# Designing a minibinder against an ATP synthase delta/epsilon domain protein

The target is the ATP synthase F1 complex delta/epsilon subunit N-terminal domain-containing protein from an Omnitrophica bacterium.

Target sequence: MVNAGRVMRVLILSGREVRYKGEAYQAVLPGLDGEFSVLDFHQPFLYRLRKGIVKIKATEKGRESKVFPLKDGLAGFKGNSLLILS

Starting binder sequence: QGYQIVEGETVTSDEEEDDDTITTYKKWSIDFKDSDGNRYTWKFDYSVEKDKDDPDAEPIVKVKSVVFEDADGNVLFDALDDAADILPDFLPN

Structure prediction before any mutation:
């Protein structure tokens, strides 16, 4: 796959609001077996998330991550998009 | 502080057909509970259009509704405008 960009699209929904919508270089998710990273063009998945923190790094060179605590969640990846329901 | 996933996700469908296309209307829902045990549901309504003459053509997915509801069906949050451009690639079809 030729990667025309180094980002994926990310949407984080909670029951009351959109927590994040935008591009991201990396997302670190609190999986049931530990934290795992998602980058552009990750293989498709649908995973349950446990209590923890979602970390969103918008650019490769940026040092800041936006953090989104959650109690539980569902993360899906397909078509270079990451959806998190919490 | 947030919601816990209750077991289960549900996809239901209804189908409509004309001369060139088959359109399936789907509803996908995922159930949640808060810490007090109150039940809530994320609901996604969408359609999938398929060309009858070209089964290899990519389906056209159109998002119709993205809402968070309480147990009585009251809409607590409507995320359609925010989600419609991302969800087509993700929705079950």

Every structure here, and every gain or loss in binding, is a computational estimate and not a measurement.

## 1. Gly8 to Tyr and Trp42 to Tyr

The starting binder is the current lead. Its Gly8, in the first strand, makes no lasting contact, while Trp42, in the third, rests against target Leu13, Ser14 and Gly15. Assume both become tyrosine. Is binding predicted to drop?

No, it is predicted to rise, and this design becomes the lead. Tyr8 reaches target Leu74, and Tyr42 stays against Leu13 and Gly15 while hydrogen bonding to the Gly15 backbone. Covering a hydrophobic side chain and satisfying a backbone polar group could both help.

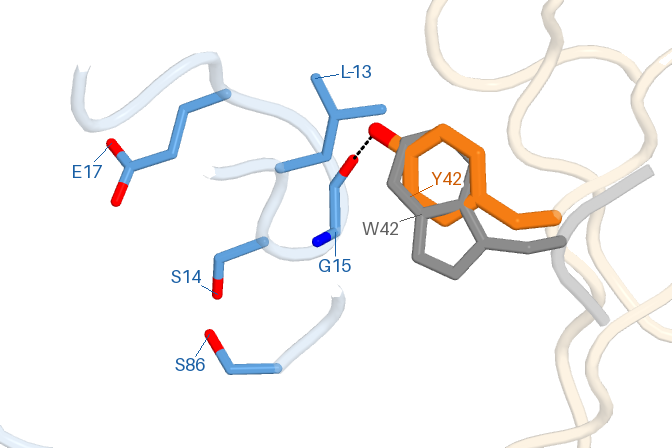
Trp42 to Tyr near target Leu13, Ser14 and Gly15, with the old side chain gray, the new one orange and target residues blue. Throughout, dashed lines are the polar contacts of just the one model drawn; the text follows the consensus of the predictions, so the two can differ.

## 2. Tyr3 to Pro and Phe90 to Asp

Binder Tyr3, in a loop, touches target Gly15 and Ser86. Phe90, in the helix, lies against target Gly76, Phe77 and Leu83. How should a design with proline and aspartate here rank against the current lead in predicted binding?

Far below it. No reliable binding arrangement emerges. Two aromatic rings are gone, and putting a carboxylate on a largely nonpolar patch is probably costly.

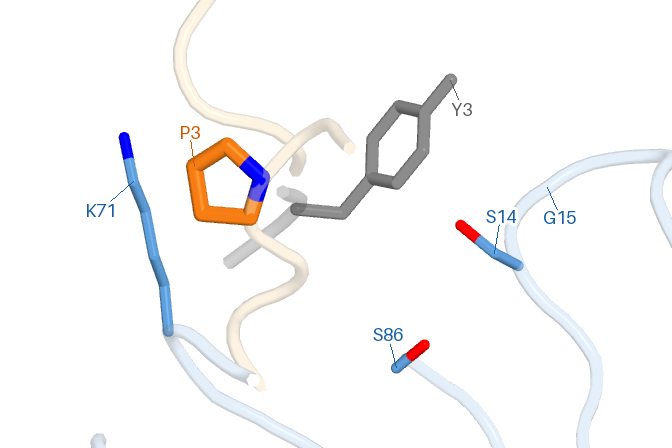
Tyr3 to Pro, with target Ser14, Gly15 and Ser86.

## 3. Asp85 to Leu and Pro92 to Leu

In the binder's helix, Asp85 forms a salt bridge with target Lys21 and a backbone hydrogen bond with Arg9. Pro92, in the tail, grazes target Lys78. With leucine at both positions, is the binder expected to hold on more or less avidly?

Much less avidly, it seems, and the model cannot place it with confidence. Leucine cannot pair with a positive charge, so the missing salt bridge is a likely contributor.

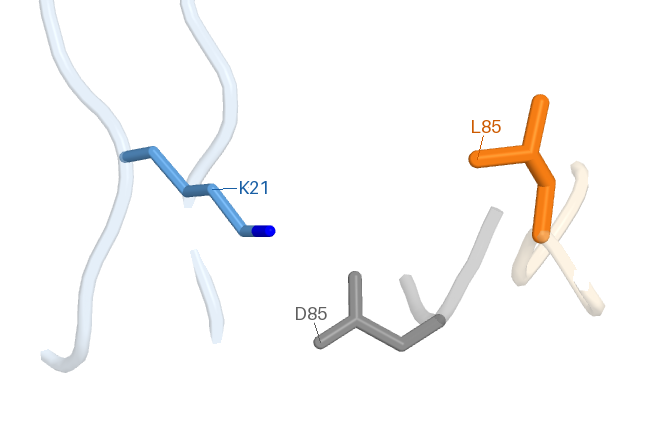
Asp85 to Leu beside target Lys21, overlaid on the lead's pose.

## 4. Phe44 to Arg, Phe68 to Lys and Asp89 to Val

The binder's strand residue Phe44 meets target Leu13, Leu83 and Leu85, and Phe68 covers target Gly15. Asp89, in the helix, pairs with target Arg9 and touches Gly79. Suppose all three are replaced. Does predicted binding fall?

Yes, steeply, leaving no trustworthy complex. The replacements put a charge among leucines, strip a ring from the glycine and remove a salt bridge. Any of these could be damaging.

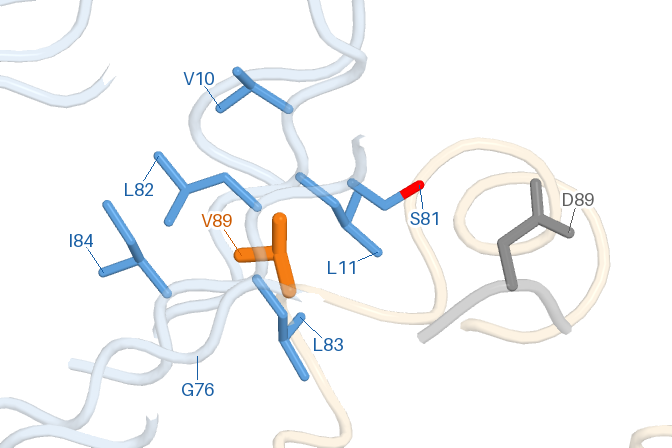
Asp89 to Val, overlaid on the lead's pose, with target Leu11, Gly76, Ser81 and Leu83.

## 5. Tyr42 to Trp, Phe90 to Trp and Pro92 to Ala

Binder Tyr42 hydrogen bonds to the backbone of target Gly15, Phe90 sits on target Gly76, Phe77 and Leu83, and Pro92 skims Lys78. Where should this design rank in modelled binding?

Far below the current lead. Trp42 still touches target Leu13 and Gly15 but lacks the hydrogen bond. Trp90 extends to Lys78, Ala92 has no steady partner, and binder Leu76 leaves target Arg16. The lost hydrogen bond may matter, though the contacts hardly explain so large a fall.

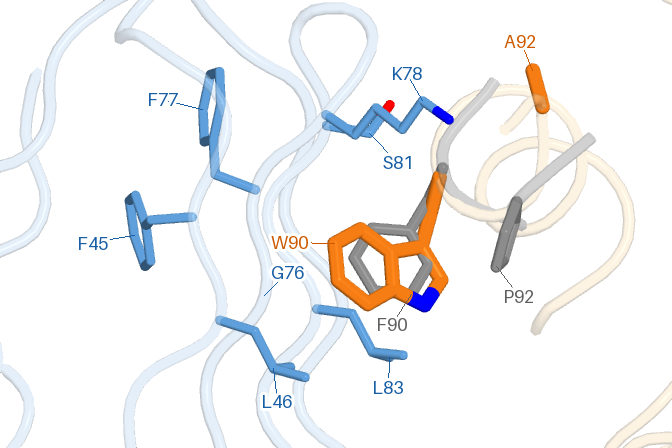
Phe90 to Trp and Pro92 to Ala, with target Gly76, Phe77, Lys78 and Leu83.

## 6. Ala79 to Ser and Asp85 to Glu

Binder Ala79, in the loop before the helix, lightly touches target Leu13, and Asp85 engages target Arg9 and Lys21. After these two conservative replacements, is predicted binding tighter or looser?

Much looser, with no dependable pose. Glutamate keeps the charge but carries it farther out, which may spoil the pairing with Lys21. Serine may also be unwelcome beside a leucine.

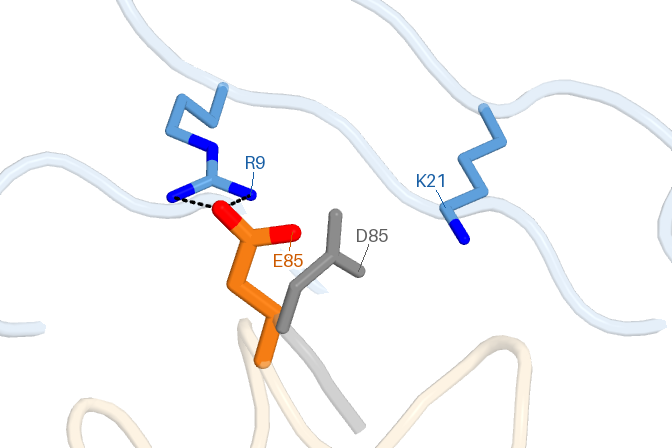
Asp85 to Glu, with target Arg9 and Lys21.

## 7. Phe68 to Asn and Leu76 to Tyr

These binder strand residues face a target loop, Phe68 against Gly15 and Leu76 against Arg16. Assume both replacements are made. Is binding predicted to drop?

Yes, sharply. Asn68 hydrogen bonds to the Gly15 backbone, Tyr76 keeps the Arg16 contact, and binder Tyr42 gains a bond to the backbone of target Ser86. However, binder Ile5 loses its backbone bond to target Arg48, Tyr8 leaves target Leu74, and Trp28 leaves target Leu83. The new polar contacts apparently cannot make up for a poorer fit elsewhere.

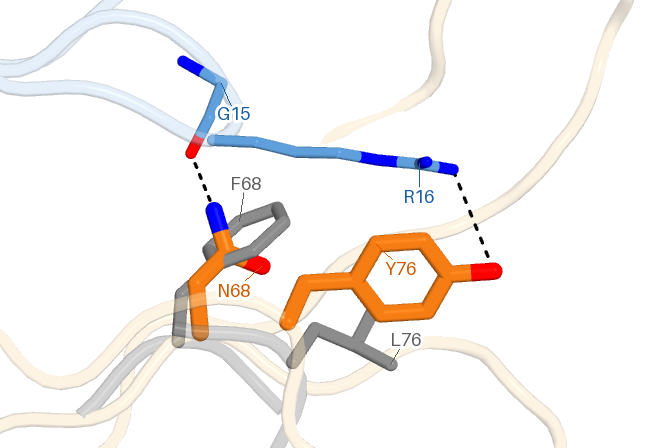
Phe68 to Asn and Leu76 to Tyr, with target Gly15 and Arg16.

## 8. Gln4 to Arg and Ile5 to Leu

In the binder's first strand, Gln4 brushes target Asp72. Ile5 makes backbone hydrogen bonds with target Arg48 and Asp72 and also touches Gly73 and Leu74. How should this design rank against the current lead in predicted binding?

Above it, so both replacements carry forward. Leu5 keeps the backbone bonds and the Leu74 contact. Binder Phe32 now reaches target Gly73 and Ser86, and Tyr42 gives up packing against Gly15 but bonds to the Leu13 backbone. Arg4 lies against target Lys71, an unfavorable pairing of like charges, so the gain may come from better seating of the binder's sheet.

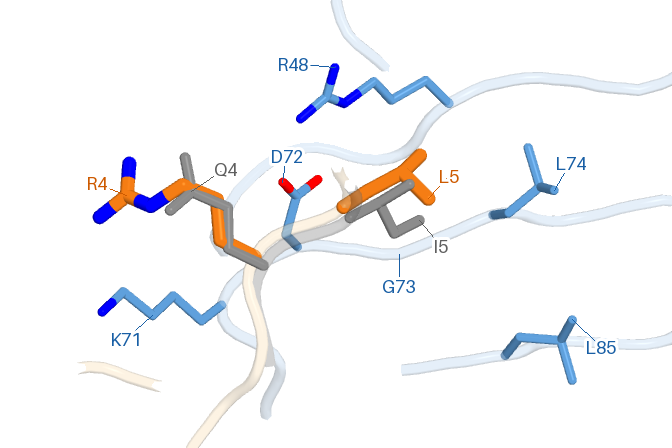
Gln4 to Arg and Ile5 to Leu, with target Arg48, Lys71, Asp72 and Leu74.

## 9. Phe32 to Tyr and Leu87 to Gln

Phe32, in the binder's second strand, fits against target Gly73, Leu85 and Ser86. Leu87, in the helix, meets target Leu83. Is the altered binder expected to bind more or less avidly?

Far less avidly, and its position on the target becomes uncertain. Both replacements bring polar groups to contacts with leucines, where they would probably shed water without finding a partner.

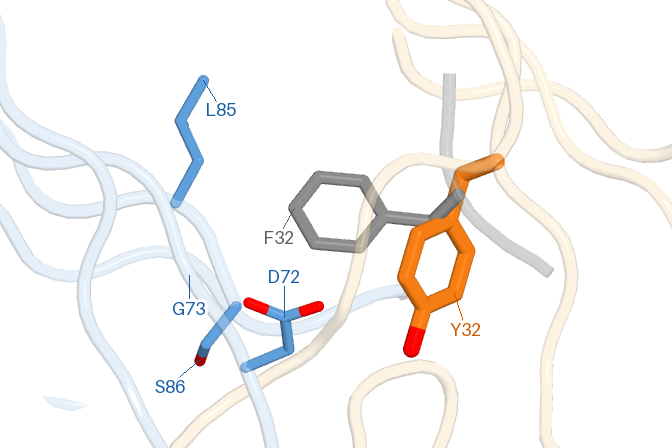
Phe32 to Tyr, overlaid on the lead's pose, with target Gly73, Leu85 and Ser86.

## 10. Asp85 to Gln and Leu87 to Gln

Binder Asp85 now forms salt bridges with target Arg9 and Lys21, while Leu87 touches target Leu83. If both become glutamine, is binding predicted to weaken?

Yes, greatly, and no convincing complex forms in the model. Glutamine offers neither aspartate's charge nor leucine's nonpolar tip, so it plausibly suits neither site.

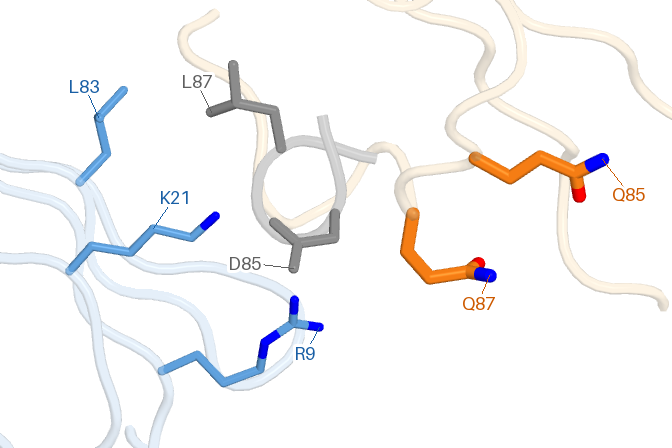
Asp85 to Gln and Leu87 to Gln, overlaid on the lead's pose, with target Arg9, Lys21 and Leu83.

## 11. Ala79 to Met and Ile86 to Glu

Binder Ala79 rests on target Leu13. Ile86, in the helix, lies against target Leu11 and Lys21 and makes a backbone hydrogen bond with Ser81. Where does this design stand in computed binding?

Far below the current lead, without a reliable pose. Although Lys21 is close, glutamate would also have to sit against Leu11, a likely penalty. Methionine may crowd the space that alanine occupies.

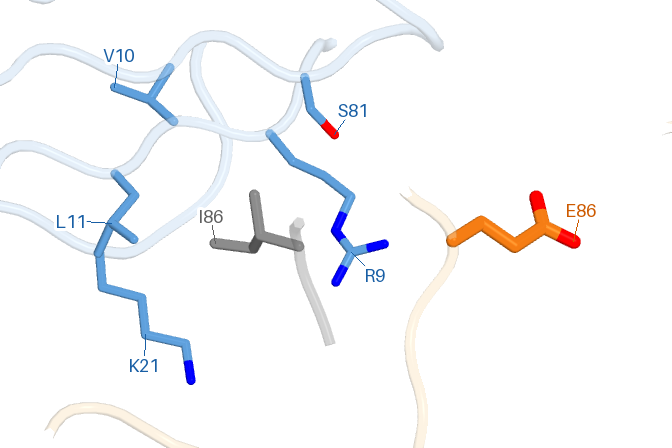
Ile86 to Glu, overlaid on the lead's pose, with target Arg9, Leu11, Lys21 and Ser81.

## 12. Arg4 to Glu and Phe77 to Trp

Binder Arg4 sits beside the like charge of target Lys71. The binder's Phe77, in its fifth strand, spans target Arg16, Glu17 and Val18. Do these replacements make predicted binding stronger or weaker?

Weaker. Glu4 forms no salt bridge with Lys71 and only grazes target Arg48 and Asp72. Trp77 spreads onto Leu13 and Gly15, while binder Ala79 loses Leu13 and Phe90 loses target Lys78. The larger ring may displace a neighbor's contact as it makes its own.

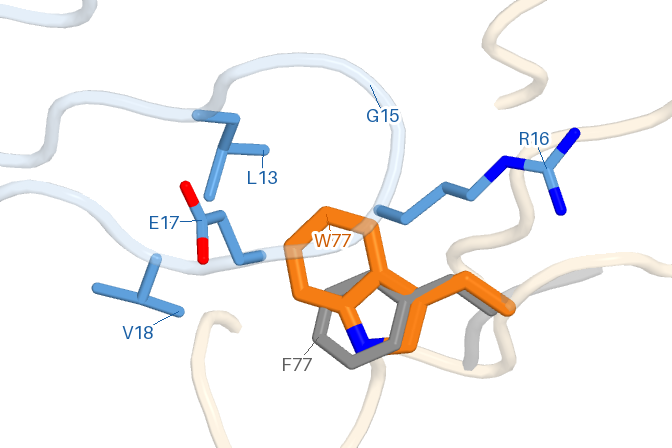
Phe77 to Trp, with target Leu13, Gly15, Arg16, Glu17 and Val18.

## 13. Phe44 to Ile, Ile86 to Trp and Phe90 to Glu

Binder Phe44 covers target Leu83 and Leu85, Ile86 meets Leu11 and Lys21, and Phe90 lies across target Gly76, Phe77, Lys78 and Leu83. Assume all three change. Is binding predicted to drop?

Yes. Ile44 only skims Leu85, Trp86 only skims target Ser81, and Glu90 finds no steady partner. Binder Asp85 also loses its salt bridge to Lys21. New contacts from binder Trp28 to target Leu74 and Pro92 to target Leu46 seem too little to replace the lost packing.

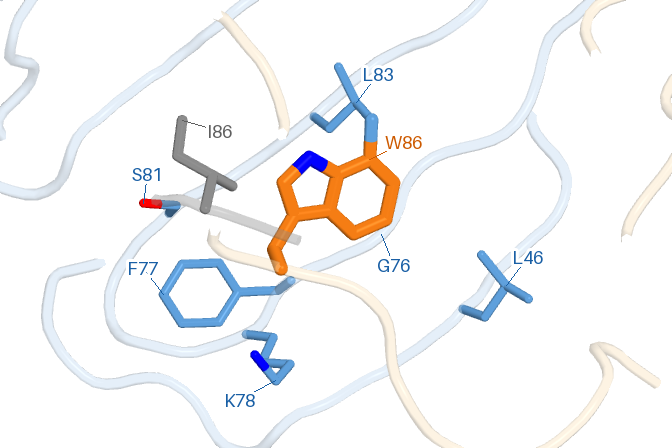
Ile86 to Trp, with the earlier binder overlaid on the new pose, near target Phe77, Ser81 and Leu83.

## 14. Phe32 to Asn, Phe77 to Glu and Ile86 to Val

Binder Phe32 touches target Gly73, Leu85 and Ser86, binder Phe77 spans Arg16 to Val18, and Ile86 meets Leu11 and Lys21. How should this design rank in predicted binding?

Far below the current lead, with no credible docking arrangement. Each replacement removes nonpolar surface from a different part of the interface, and the losses probably add up.

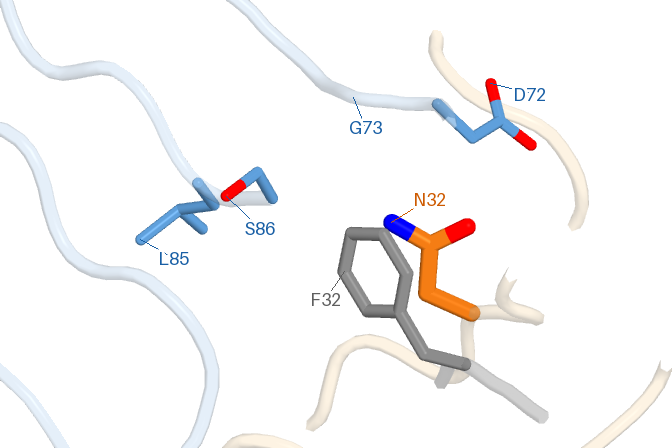
Phe32 to Asn, with target Gly73, Leu85 and Ser86.

## 15. Arg4 to Gln, Tyr42 to Trp and Leu87 to Gln

Binder Arg4 touches target Lys71, and Leu87 touches target Leu83. Tyr42 hydrogen bonds to the target backbone at Leu13, Gly15 and Ser86. Is this design expected to bind more or less avidly?

Much less avidly. The binder shifts, carrying Trp42 over to target Gly76 and Leu83, and neither glutamine holds a contact. Binder Leu5 loses target Arg48 and Leu74, and Tyr8 loses Leu46. Tyrosine's hydrogen bonds and the Leu87 contact may both help hold the binder in place.

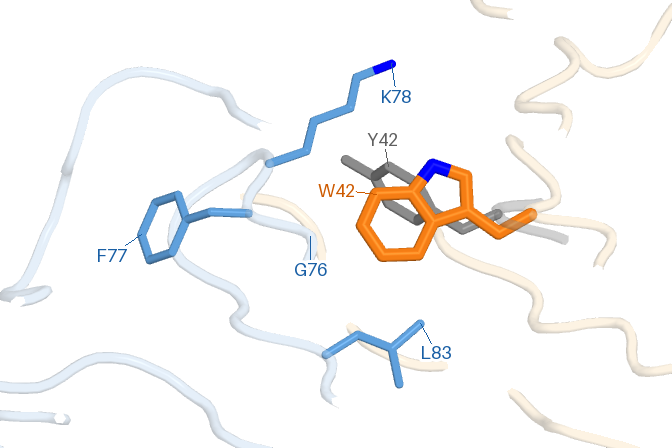
Tyr42 to Trp, with the earlier binder overlaid on the new pose, near target Gly76, Phe77 and Leu83.

## 16. Leu76 to Val and Phe77 to Tyr

Binder Leu76 leans on target Arg16, and its neighbor Phe77 covers Arg16, Glu17 and Val18. Suppose both are replaced. Does predicted binding decline?

It does. The shorter Val76 scarcely reaches Arg16, Tyr77 trades Val18 for Gly15, and binder Ala79 loses target Leu13. As in design 12, a larger ring at position 77 accompanies that last loss, suggesting that phenylalanine fits best.

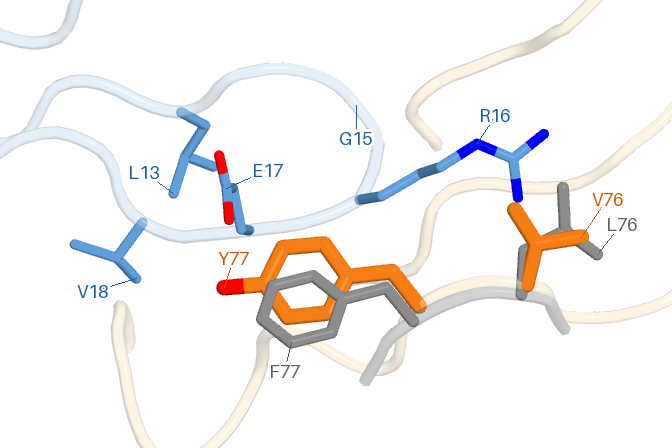
Leu76 to Val and Phe77 to Tyr, with target Gly15, Arg16, Glu17 and Val18.

## 17. Ile30 to Val, Lys62 to Asp and Phe90 to Tyr

Ile30, in the binder's second strand, touches target Leu74 and Leu85. Lys62, in the fourth, has no lasting target contact, and Phe90 covers target Gly76, Phe77, Lys78 and Leu83. Where should this design rank in modelled binding?

Above the current lead, which it replaces. Val30 and Tyr90 keep their predecessors' partners, Asp62 stays clear of the target, and binder Trp28 gains target Leu85. The smaller valine may make room for that tryptophan, but the contacts do not reveal which replacement is responsible.

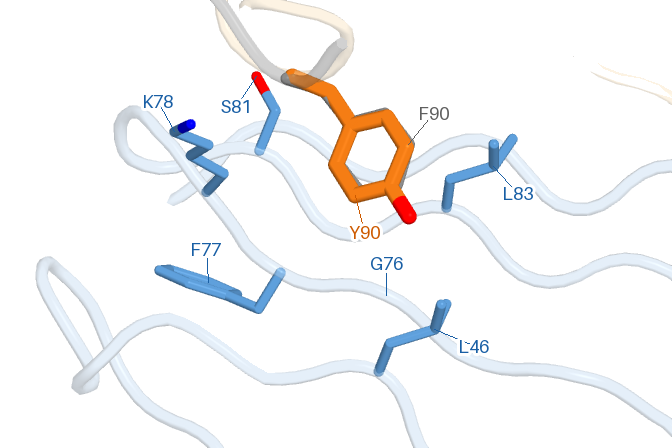
Phe90 to Tyr, with target Gly76, Phe77, Lys78 and Leu83.

## 18. Ser35 to Asp and Ala79 to Leu

Both positions lie in binder loops. Ser35 has no steady partner, and Ala79 touches target Leu13. After these replacements, is the predicted grip firmer or looser?

Looser. Asp35 forms a salt bridge with target Lys71 and Leu79 keeps Leu13, but binder Phe77 loses target Val18. Leucine may push the ring aside, and a probably exposed salt bridge would offer little compensation.

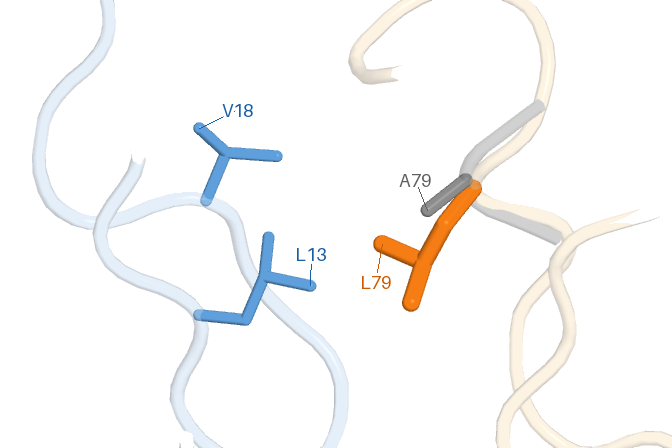
Ala79 to Leu, with target Leu13 and Val18.

## 19. Leu80 to Lys and Ala83 to Ser

In the binder's helix, Leu80 makes no lasting target contact and Ala83 just brushes target Leu11. Assume both are replaced. Is binding predicted to drop?

Yes, severely, and the model finds no dependable pose. Such sparse contacts do not explain the result. These residues may support the helix or its packing within the binder.

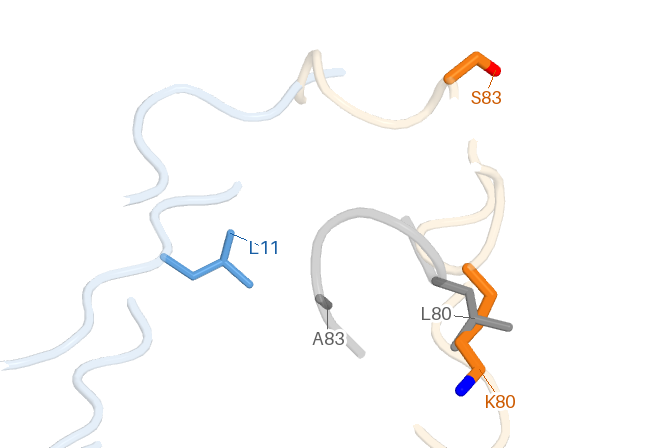
Leu80 to Lys and Ala83 to Ser, overlaid on the lead's pose, near target Leu11.

## The best design and what the target favors

Design 17 is the best overall, with a confidently modelled interface and predicted binding far above the start. It carries Gln4 to Arg, Ile5 to Leu, Gly8 to Tyr, Ile30 to Val, Trp42 to Tyr, Lys62 to Asp and Phe90 to Tyr.

Final binder sequence: QGYRLVEYETVTSDEEEDDDTITTYKKWSVDFKDSDGNRYTYKFDYSVEKDKDDPDAEPIVDVKSVVFEDADGNVLFDALDDAADILPDYLPN

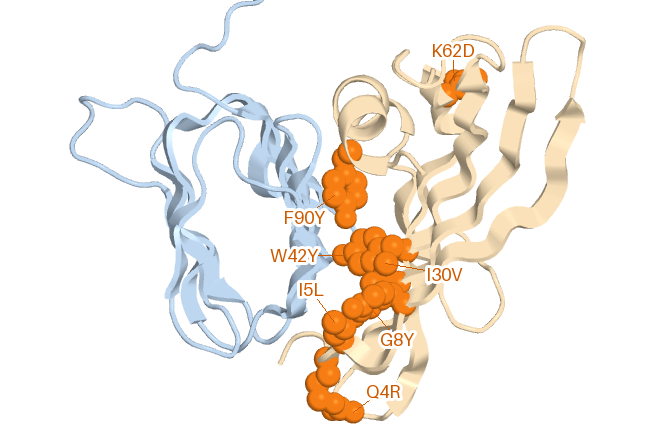
The final complex, with the target pale blue, the binder pale orange and side chains that differ from the start as orange spheres.

Replacements always come in groups here, so preferences at single positions are inferences. The predictions favor broad nonpolar cover for target Leu74, Leu83 and Leu85, supplied by binder Leu5, Tyr8, Trp28, Val30, Phe32, Phe44 and Leu87. In the helix, they favor isoleucine at 86 against target Leu11, and phenylalanine or tyrosine at 90 over target Gly76 to Lys78. Along target Leu13 to Val18, they favor binder Phe68, Leu76 and Phe77, with a small alanine at 79.

The favored polar contacts are specific. Binder Leu5 makes backbone bonds with target Arg48 and Asp72, Tyr42 bonds to the target backbone at Leu13, Gly15 and Ser86, and Asp85 pairs with target Arg9 and Lys21. Even the design with glutamate at 85 is predicted to fare badly.

The predictions disfavor polar or charged side chains against the target's leucines, tryptophan at binder position 42, and extra bulk at 77 or 79. They also caution against making binder Leu80 and Ala83 polar, and against trading established packing for a new hydrogen bond or salt bridge.